# A nanobody against a YdhG-like domain

The target is a YdhG-like domain-containing protein from an Actinomycetes bacterium. The site joins a short helix, an exposed loop, a strand and the face of a longer helix, mixing acidic side chains with small nonpolar patches. Every binding verdict here, like every structure, comes from computation rather than experiment.

Target sequence: MARQPLEDFLATKDQSIHALIVTLDKAILKGAPDVDTAIKWKQYMYSFDSKWMSPICCIDTTKKGIALRFMSADLMADPLEVFRFGASGMGTWDIPFDSKIKAADITRYVKDAVAVHKTKS

Starting nanobody: EVQLVESGGGLVQAGGSLGLSCSASGLTFSMSTMGWYRQAPGKQREFVARISSRGKTNYADTVKGRFTISRDNAKNTVYLQMNSLKPEDTAVYYCSSAELLAPVYWGQGTLVTVSS

In silico complex, binder last:
Amino acid sequence: MARQPLEDFLATKDQSIHALIVTLDKAILKGAPDVDTAIKWKQYMYSFDSKWMSPICCIDTTKKGIALRFMSADLMADPLEVFRFGASGMGTWDIPFDSKIKAADITRYVKDAVAVHKTKS
Amino acid sequence: EVQLVESGGGLVQAGGSLGLSCSASGLTFSMSTMGWYRQAPGKQREFVARISSRGKTNYADTVKGRFTISRDNAKNTVYLQMNSLKPEDTAVYYCSSAELLAPVYWGQGTLVTVSS
């Protein structure tokens, strides 16, 4: 596993959002414990085999909040109906900075993303 | 055993309309997100539309305003109404199903040819 520390990503972000990002990182790694991590295109990327063009998900920040992006969202069930879709099937879960997120929901989505990823291989 | 069976494909002139349907069996349809994909010769399969178990829809930008996905849970059937068809819509159209933590299932496809 190749892991860039989350601290490198946090250093580029206002301290007021660090706790939210740490909560998301922990929930993501609970759902996908064997991924590599890196900062690419100013996003914190989670991917198998260092394939940064096809990550499981990534954390991006916007002016309004966290954009948690899933590259295979079009193939995911999305039972909470949280995804906003782009043209290529990428789905974004928009998480406002003042949100109280349920870590278990994030973990469940990441586990689904991992299951979808394995059917592609 | 999960089965997804598409129907309604055929030859249609540009500007025309065509309705596809997909009958599903062997899955919990009311809990599944259903989708349509297409694959043109020599191209990767691409997303067209999806409809969640609760009815939320999403479309590829290339089909927005022209295609409509819908579902009938009583008949275990998902539909794709395609209007204002263009030659670039020519492809094999596949039905898909997604349920949380289950494999994605695919139909065998139905060919749509849009002639100029």

Numbering runs sequentially along each chain, not by an antibody scheme. Swaps are always in the binder, and each mutant is made from and compared with the best so far, called the working design.

At the start, the binder's CDR1 touches target A77, and its CDR2 runs along the target loop from M76 to F83. CDR3 reaches target R108, K111 and D112, while framework residues cover target D74 and L75.

## The CDR loops across the site

The predicted effect of T33→L, S52→H and L101→R together is much weaker binding. In the starting design, T33 hydrogen-bonds to the backbone of target A77, S52 hydrogen-bonds to target E81, and L101 lies against target K111 and D112. The mutant has no reliable pose, and the damage cannot be assigned to any one swap.

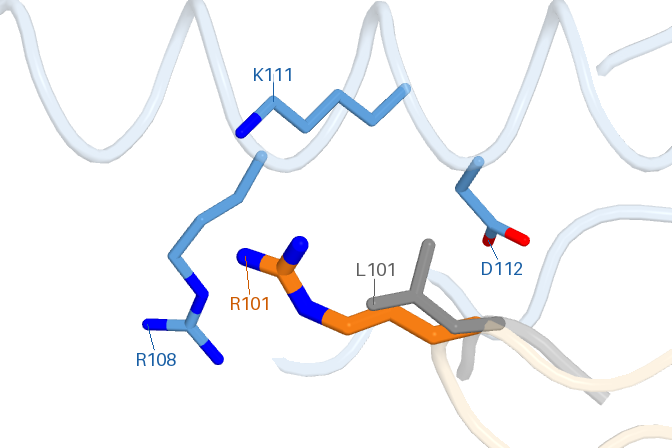
L101→R beside target R108, K111 and D112, with the old side chain gray, the new one orange and target residues blue. The close-ups each come from a single predicted structure, whose polar contacts are dashed; a bond that most other predictions lack is treated as absent in the text.

With R50→W, predicted binding suffers badly. R50 hydrogen-bonds to the backbone of target D74 and M76 and rests on target F85. A rigid indole probably cannot reproduce that polar reach, and no dependable pose emerges.

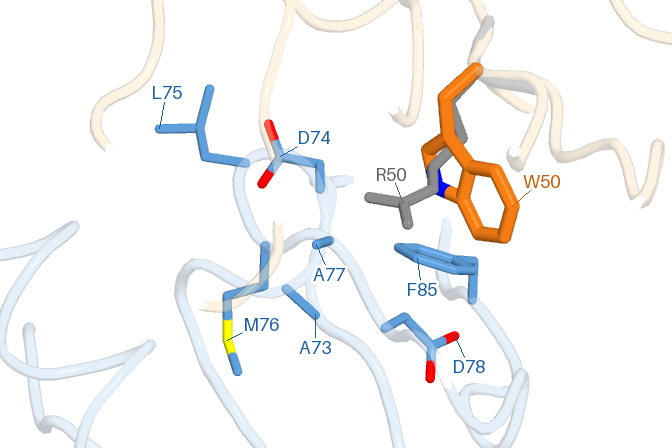
R50→W laid onto the earlier design's pose, near target D74, M76 and F85.

Carrying R54→K, L101→G and V104→I, the binder is predicted to bind worse than the working design. R54 forms a salt bridge with target E81 and a hydrogen bond to the backbone of target P79, while V104 contacts target L75. Lysine keeps the charge, but glycine removes the side chain lying against the long helix. The pose is uncertain, and so is each swap's share.

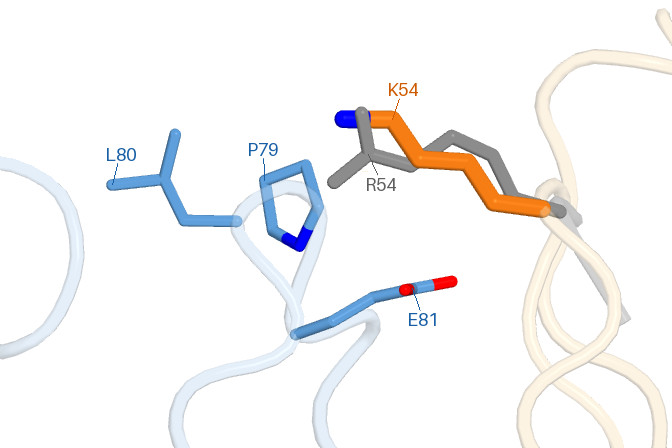
R54→K near target P79, L80 and E81.

With V104→I alone, the modelled binder appears to bind less tightly, again without a settled pose. Isoleucine is only one carbon larger than valine, so room beside target L75 may be limited.

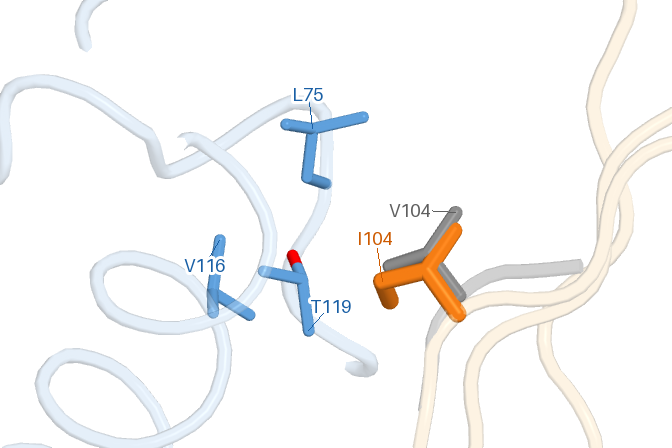
V104→I near target L75, V116 and T119.

The mutant with T33→M, R50→F and N58→W is expected to bind far more weakly. It gives up the groups through which T33 and R50 bond to the target backbone, and enlarges N58, which rests on target F85. Aromatic rings might seem suited to F85, but this combination yields no convincing pose.

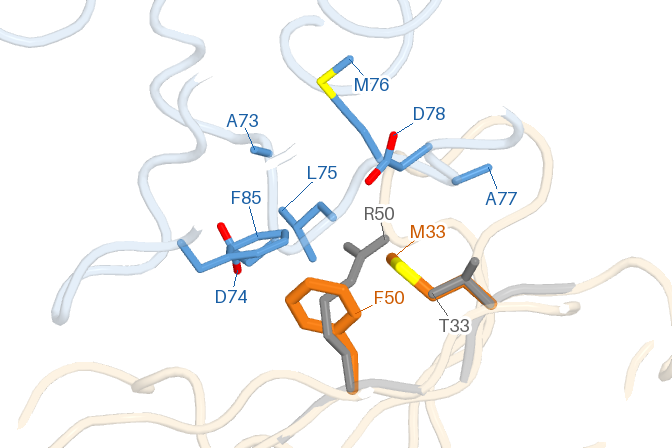
R50→F and T33→M laid onto the earlier design's pose, near target D74, M76, A77 and F85.

## CDR2 and the acidic loop

The computed effect of S52→T, R54→G and E99→G is stronger binding, and this mutant becomes the working design. T52 keeps serine's hydrogen bond and packing with target E81. G54 gives up the salt bridge to E81 and bonds to it through the backbone instead. Position 99 only grazes target A77 and D112, before and after.

Meanwhile, binder R50 exchanges its backbone hydrogen bonds for packing and a salt bridge with target D78, and binder L100 leaves target P79. Removing E99 may ease repulsion from an acidic surface, but no swap is tested alone.

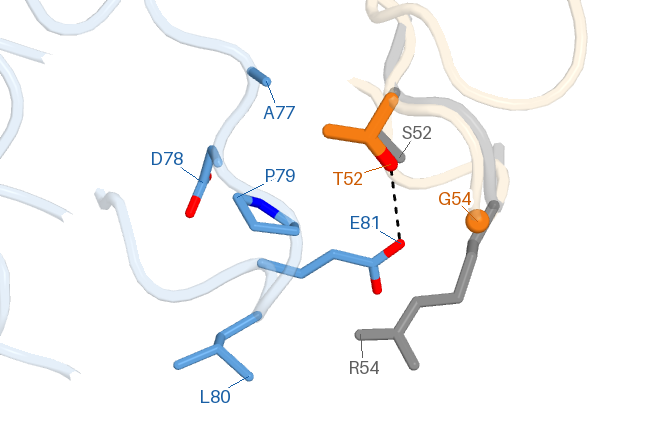
S52→T and R54→G near target D78, P79 and E81.

With T33→I, R50→M and G54→M, expected binding drops sharply. These nonpolar side chains remove the hydroxyl beside target A77 and the charge paired with target D78, and add bulk near target E81. Any of these could explain the lack of a credible pose.

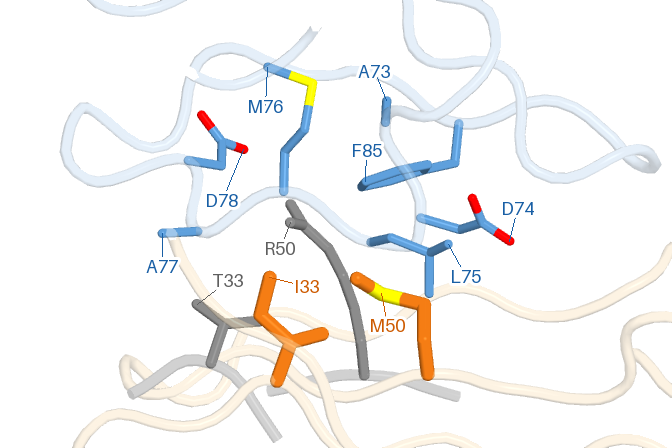
R50→M and T33→I near target M76, A77, D78 and F85.

Carrying R50→K, G55→W and K56→Y, the binder is predicted to bind far worse, with no clear pose. K56 hydrogen-bonds to the backbone of target E81 and F83, which tyrosine is unlikely to mimic, and G55 merely brushes E81. Keeping a positive charge at position 50 is not enough to sustain this combination.

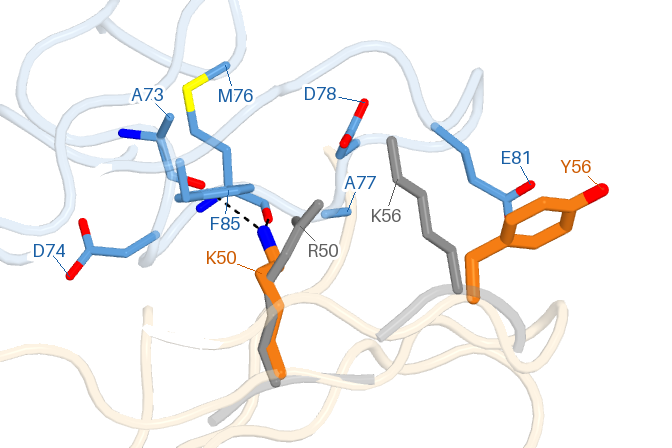
R50→K and K56→Y near target D78, E81 and F85.

## Side chains facing target A77 to E81

With T33→L alone, the modelled binder appears to bind much less tightly and finds no stable placement. Threonine both packs on target A77 and bonds to its backbone. Leucine is larger and has no hydroxyl, so it plausibly spoils both roles.

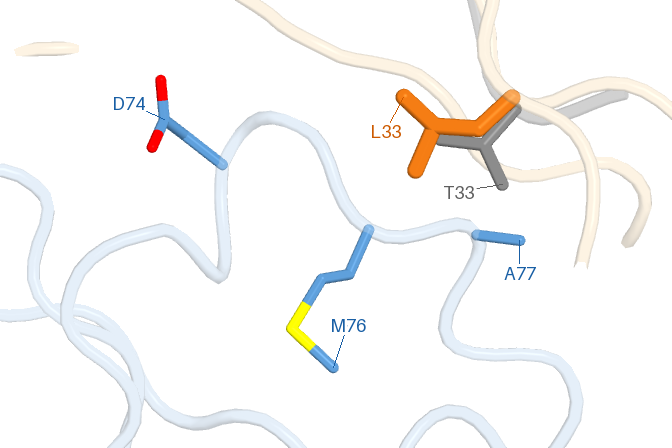
T33→L near target D74, M76 and A77.

The R50→N mutant is expected to bind on par with the working design, which keeps R50. Asparagine loses the salt bridge to target D78 and only skims target D74 and F85. That bridge therefore seems dispensable, though the contacts do not show what compensates.

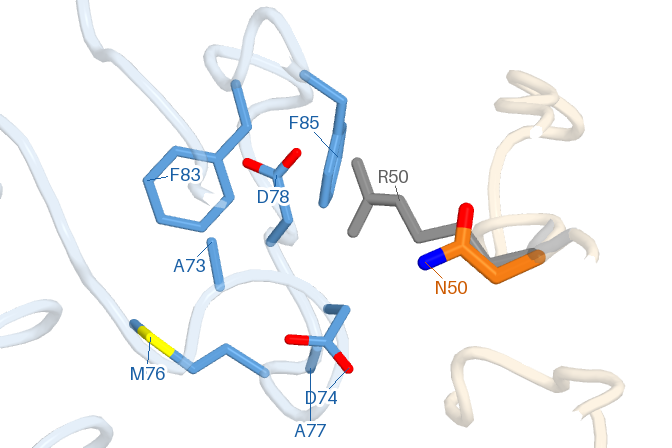
R50→N near target D74, D78 and F85.

The predicted effect of G54→L is weaker binding. Leucine packs against target E81, and glycine's backbone hydrogen bond to it disappears. A greasy side chain may be a poor neighbor for the carboxylate, or the loop may prefer glycine's flexibility.

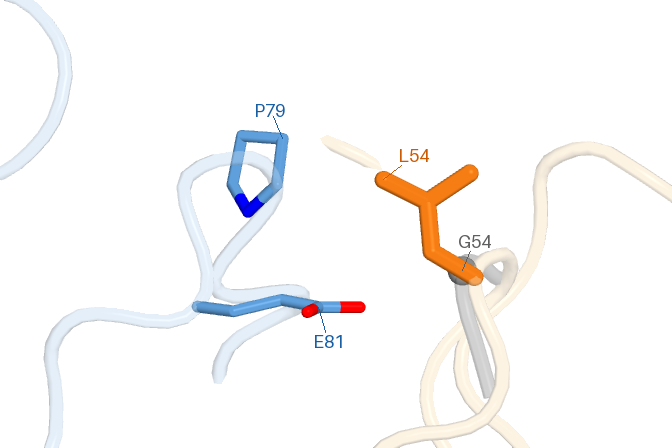
G54→L near target P79 and E81.

With R50→A, predicted binding suffers severely and the pose is unresolved. Alanine cannot reach target D78 or F85 as arginine does. Since asparagine is tolerated and tryptophan is not, the position may need suitable shape and polarity more than charge.

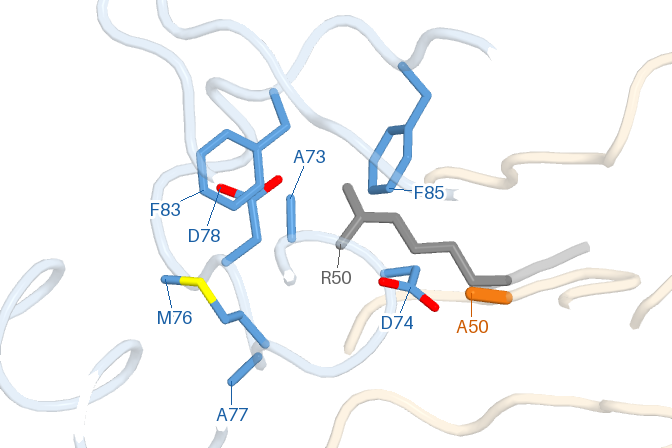
R50→A near target D74, D78 and F85.

Carrying T33→N, the binder is expected to bind far worse, with no trustworthy pose. Asparagine can form hydrogen bonds, so polarity alone seems insufficient. Threonine's compact, branched shape probably places its hydroxyl well against the backbone of target A77.

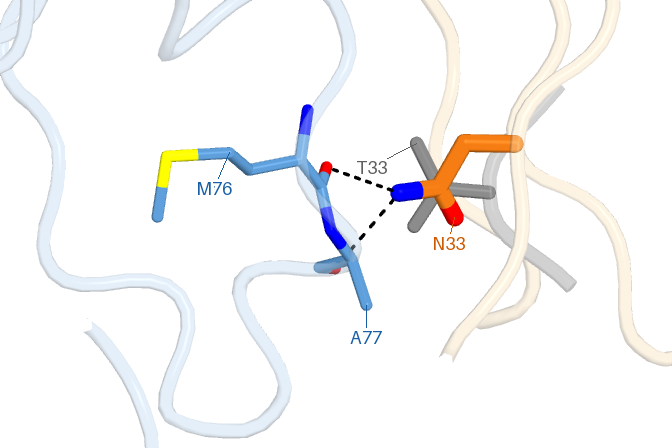
T33→N near target M76 and A77.

With T52→F, the binder appears much weaker in the prediction, and its placement is uncertain. Serine and threonine both offer a hydroxyl to target E81. Phenylalanine offers none, and its ring may crowd the loop.

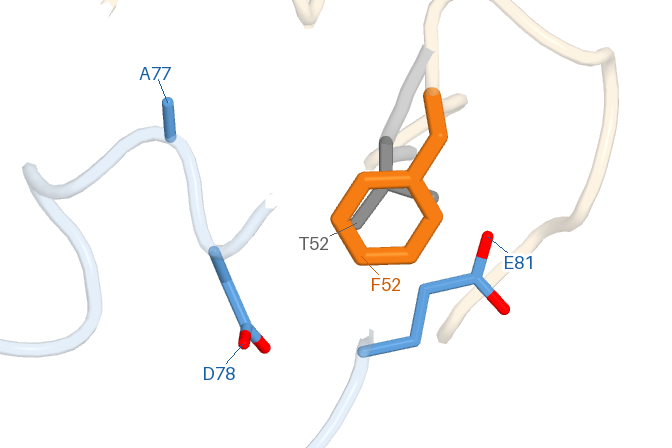
T52→F near target A77, D78 and E81.

## CDR3 and the margins of the interface

The mutant with T33→D, L100→M and V104→A is predicted to bind more weakly, although it keeps a defined pose. D33 still packs on target A77, but its hydrogen bond moves to the backbone of target D78. M100 retains leucine's contacts with target R108 and D112 and adds P79, while A104 still touches target L75.

Elsewhere, binder Y37 loses a hydrogen bond to target D74, and binder F47 leaves D74 and gains a backbone bond with target A87. Binder R50 trades packing on target D78 for bonds to the backbone of D74 and M76. An added negative charge near acidic residues may be costly, but the swaps cannot be separated.

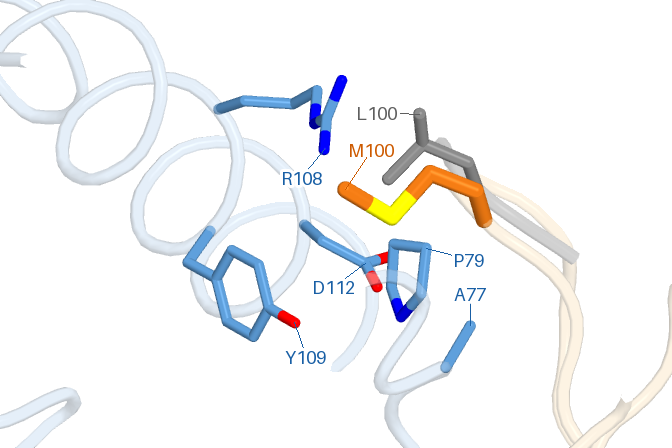
L100→M near target P79, R108 and D112.

The expected effect of T57→P is stronger binding, and the swap is carried forward. Neither residue makes a lasting contact with the target. Binder R50 gains hydrogen bonds to the backbone of target A73 and M76, while binder G54 loses its bond to target E81. Proline may act indirectly, restraining CDR2 in a useful shape.

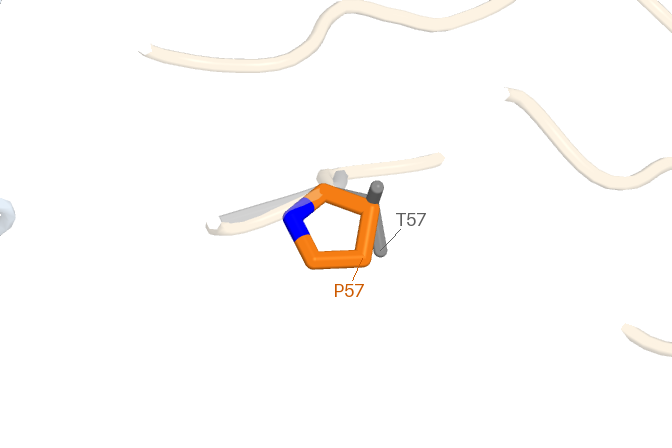
T57→P, with no target residue close enough to be drawn.

With T33→M, L101→F and V104→D, computed binding falls steeply and no firm pose remains. The mutant removes the hydroxyl at target A77, puts a ring where leucine meets target K111 and D112, and sets a charge against nonpolar target L75. Each is a plausible liability.

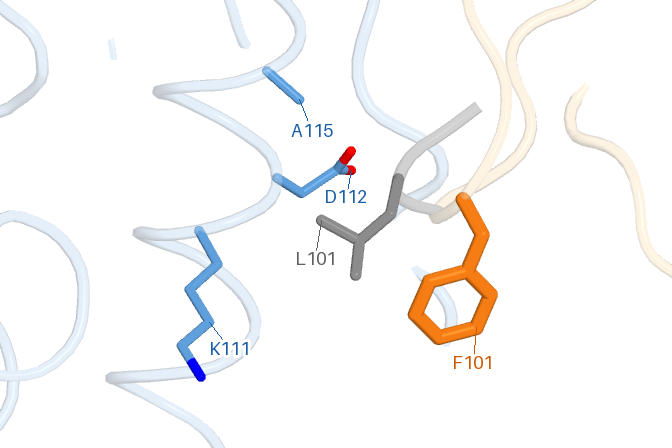
L101→F laid onto the earlier design's pose, near target K111, D112 and A115.

Carrying A98→R, the binder is predicted to bind better, and this mutant becomes the working design. Alanine makes only glancing contact with target L75, M76 and A77. Arginine reaches target D112, forming a salt bridge and a hydrogen bond to its backbone. Binder L100 also gains packing on target A77 and P79, and binder D61 on target A87. The long, positive side chain probably helps anchor CDR3 to the helix.

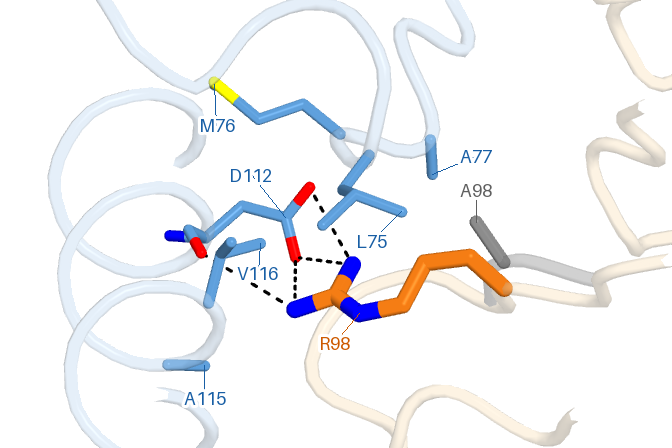
A98→R near target L75, A77, D112 and V116.

## The assembled interface

The best design overall carries S52→T, R54→G, T57→P, A98→R and E99→G. It is predicted to bind far better than the starting nanobody, with a confidently modelled interface in which binder G54 again bonds to target E81.

Final nanobody: EVQLVESGGGLVQAGGSLGLSCSASGLTFSMSTMGWYRQAPGKQREFVARITSGGKPNYADTVKGRFTISRDNAKNTVYLQMNSLKPEDTAVYYCSSRGLLAPVYWGQGTLVTVSS

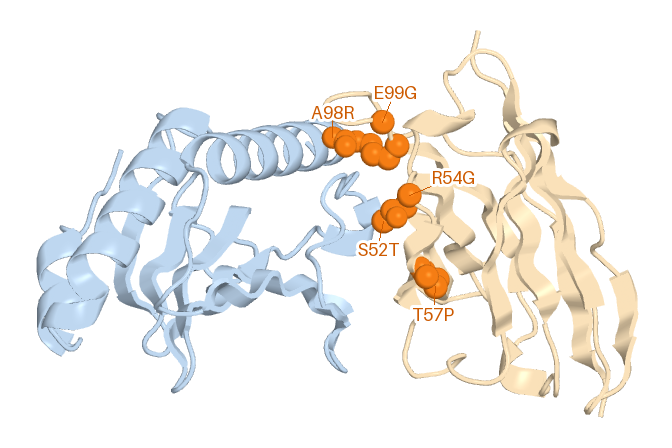
The final complex, with the target pale blue, the binder pale orange and side chains that differ from the start as orange spheres.

The predictions favor precise polar contacts along the target loop: threonine at binder position 33 for target A77, and a small hydroxyl side chain at 52 for target E81. Position 50 suits arginine, with asparagine about equal. Glycine is preferred to leucine at 54, and proline at 57 helps without touching the target. At the long helix, the predictions favor arginine at 98 for target D112.

The leucines at binder positions 100 and 101, valine at 104 and lysine at 56 all persist, as do framework Y37, F47 and W106 over target D74 and L75, though these framework residues are never varied. The predictions argue against replacing T33, putting alanine or tryptophan at 50, and adding hydrophobic bulk at 52, 54 or 104.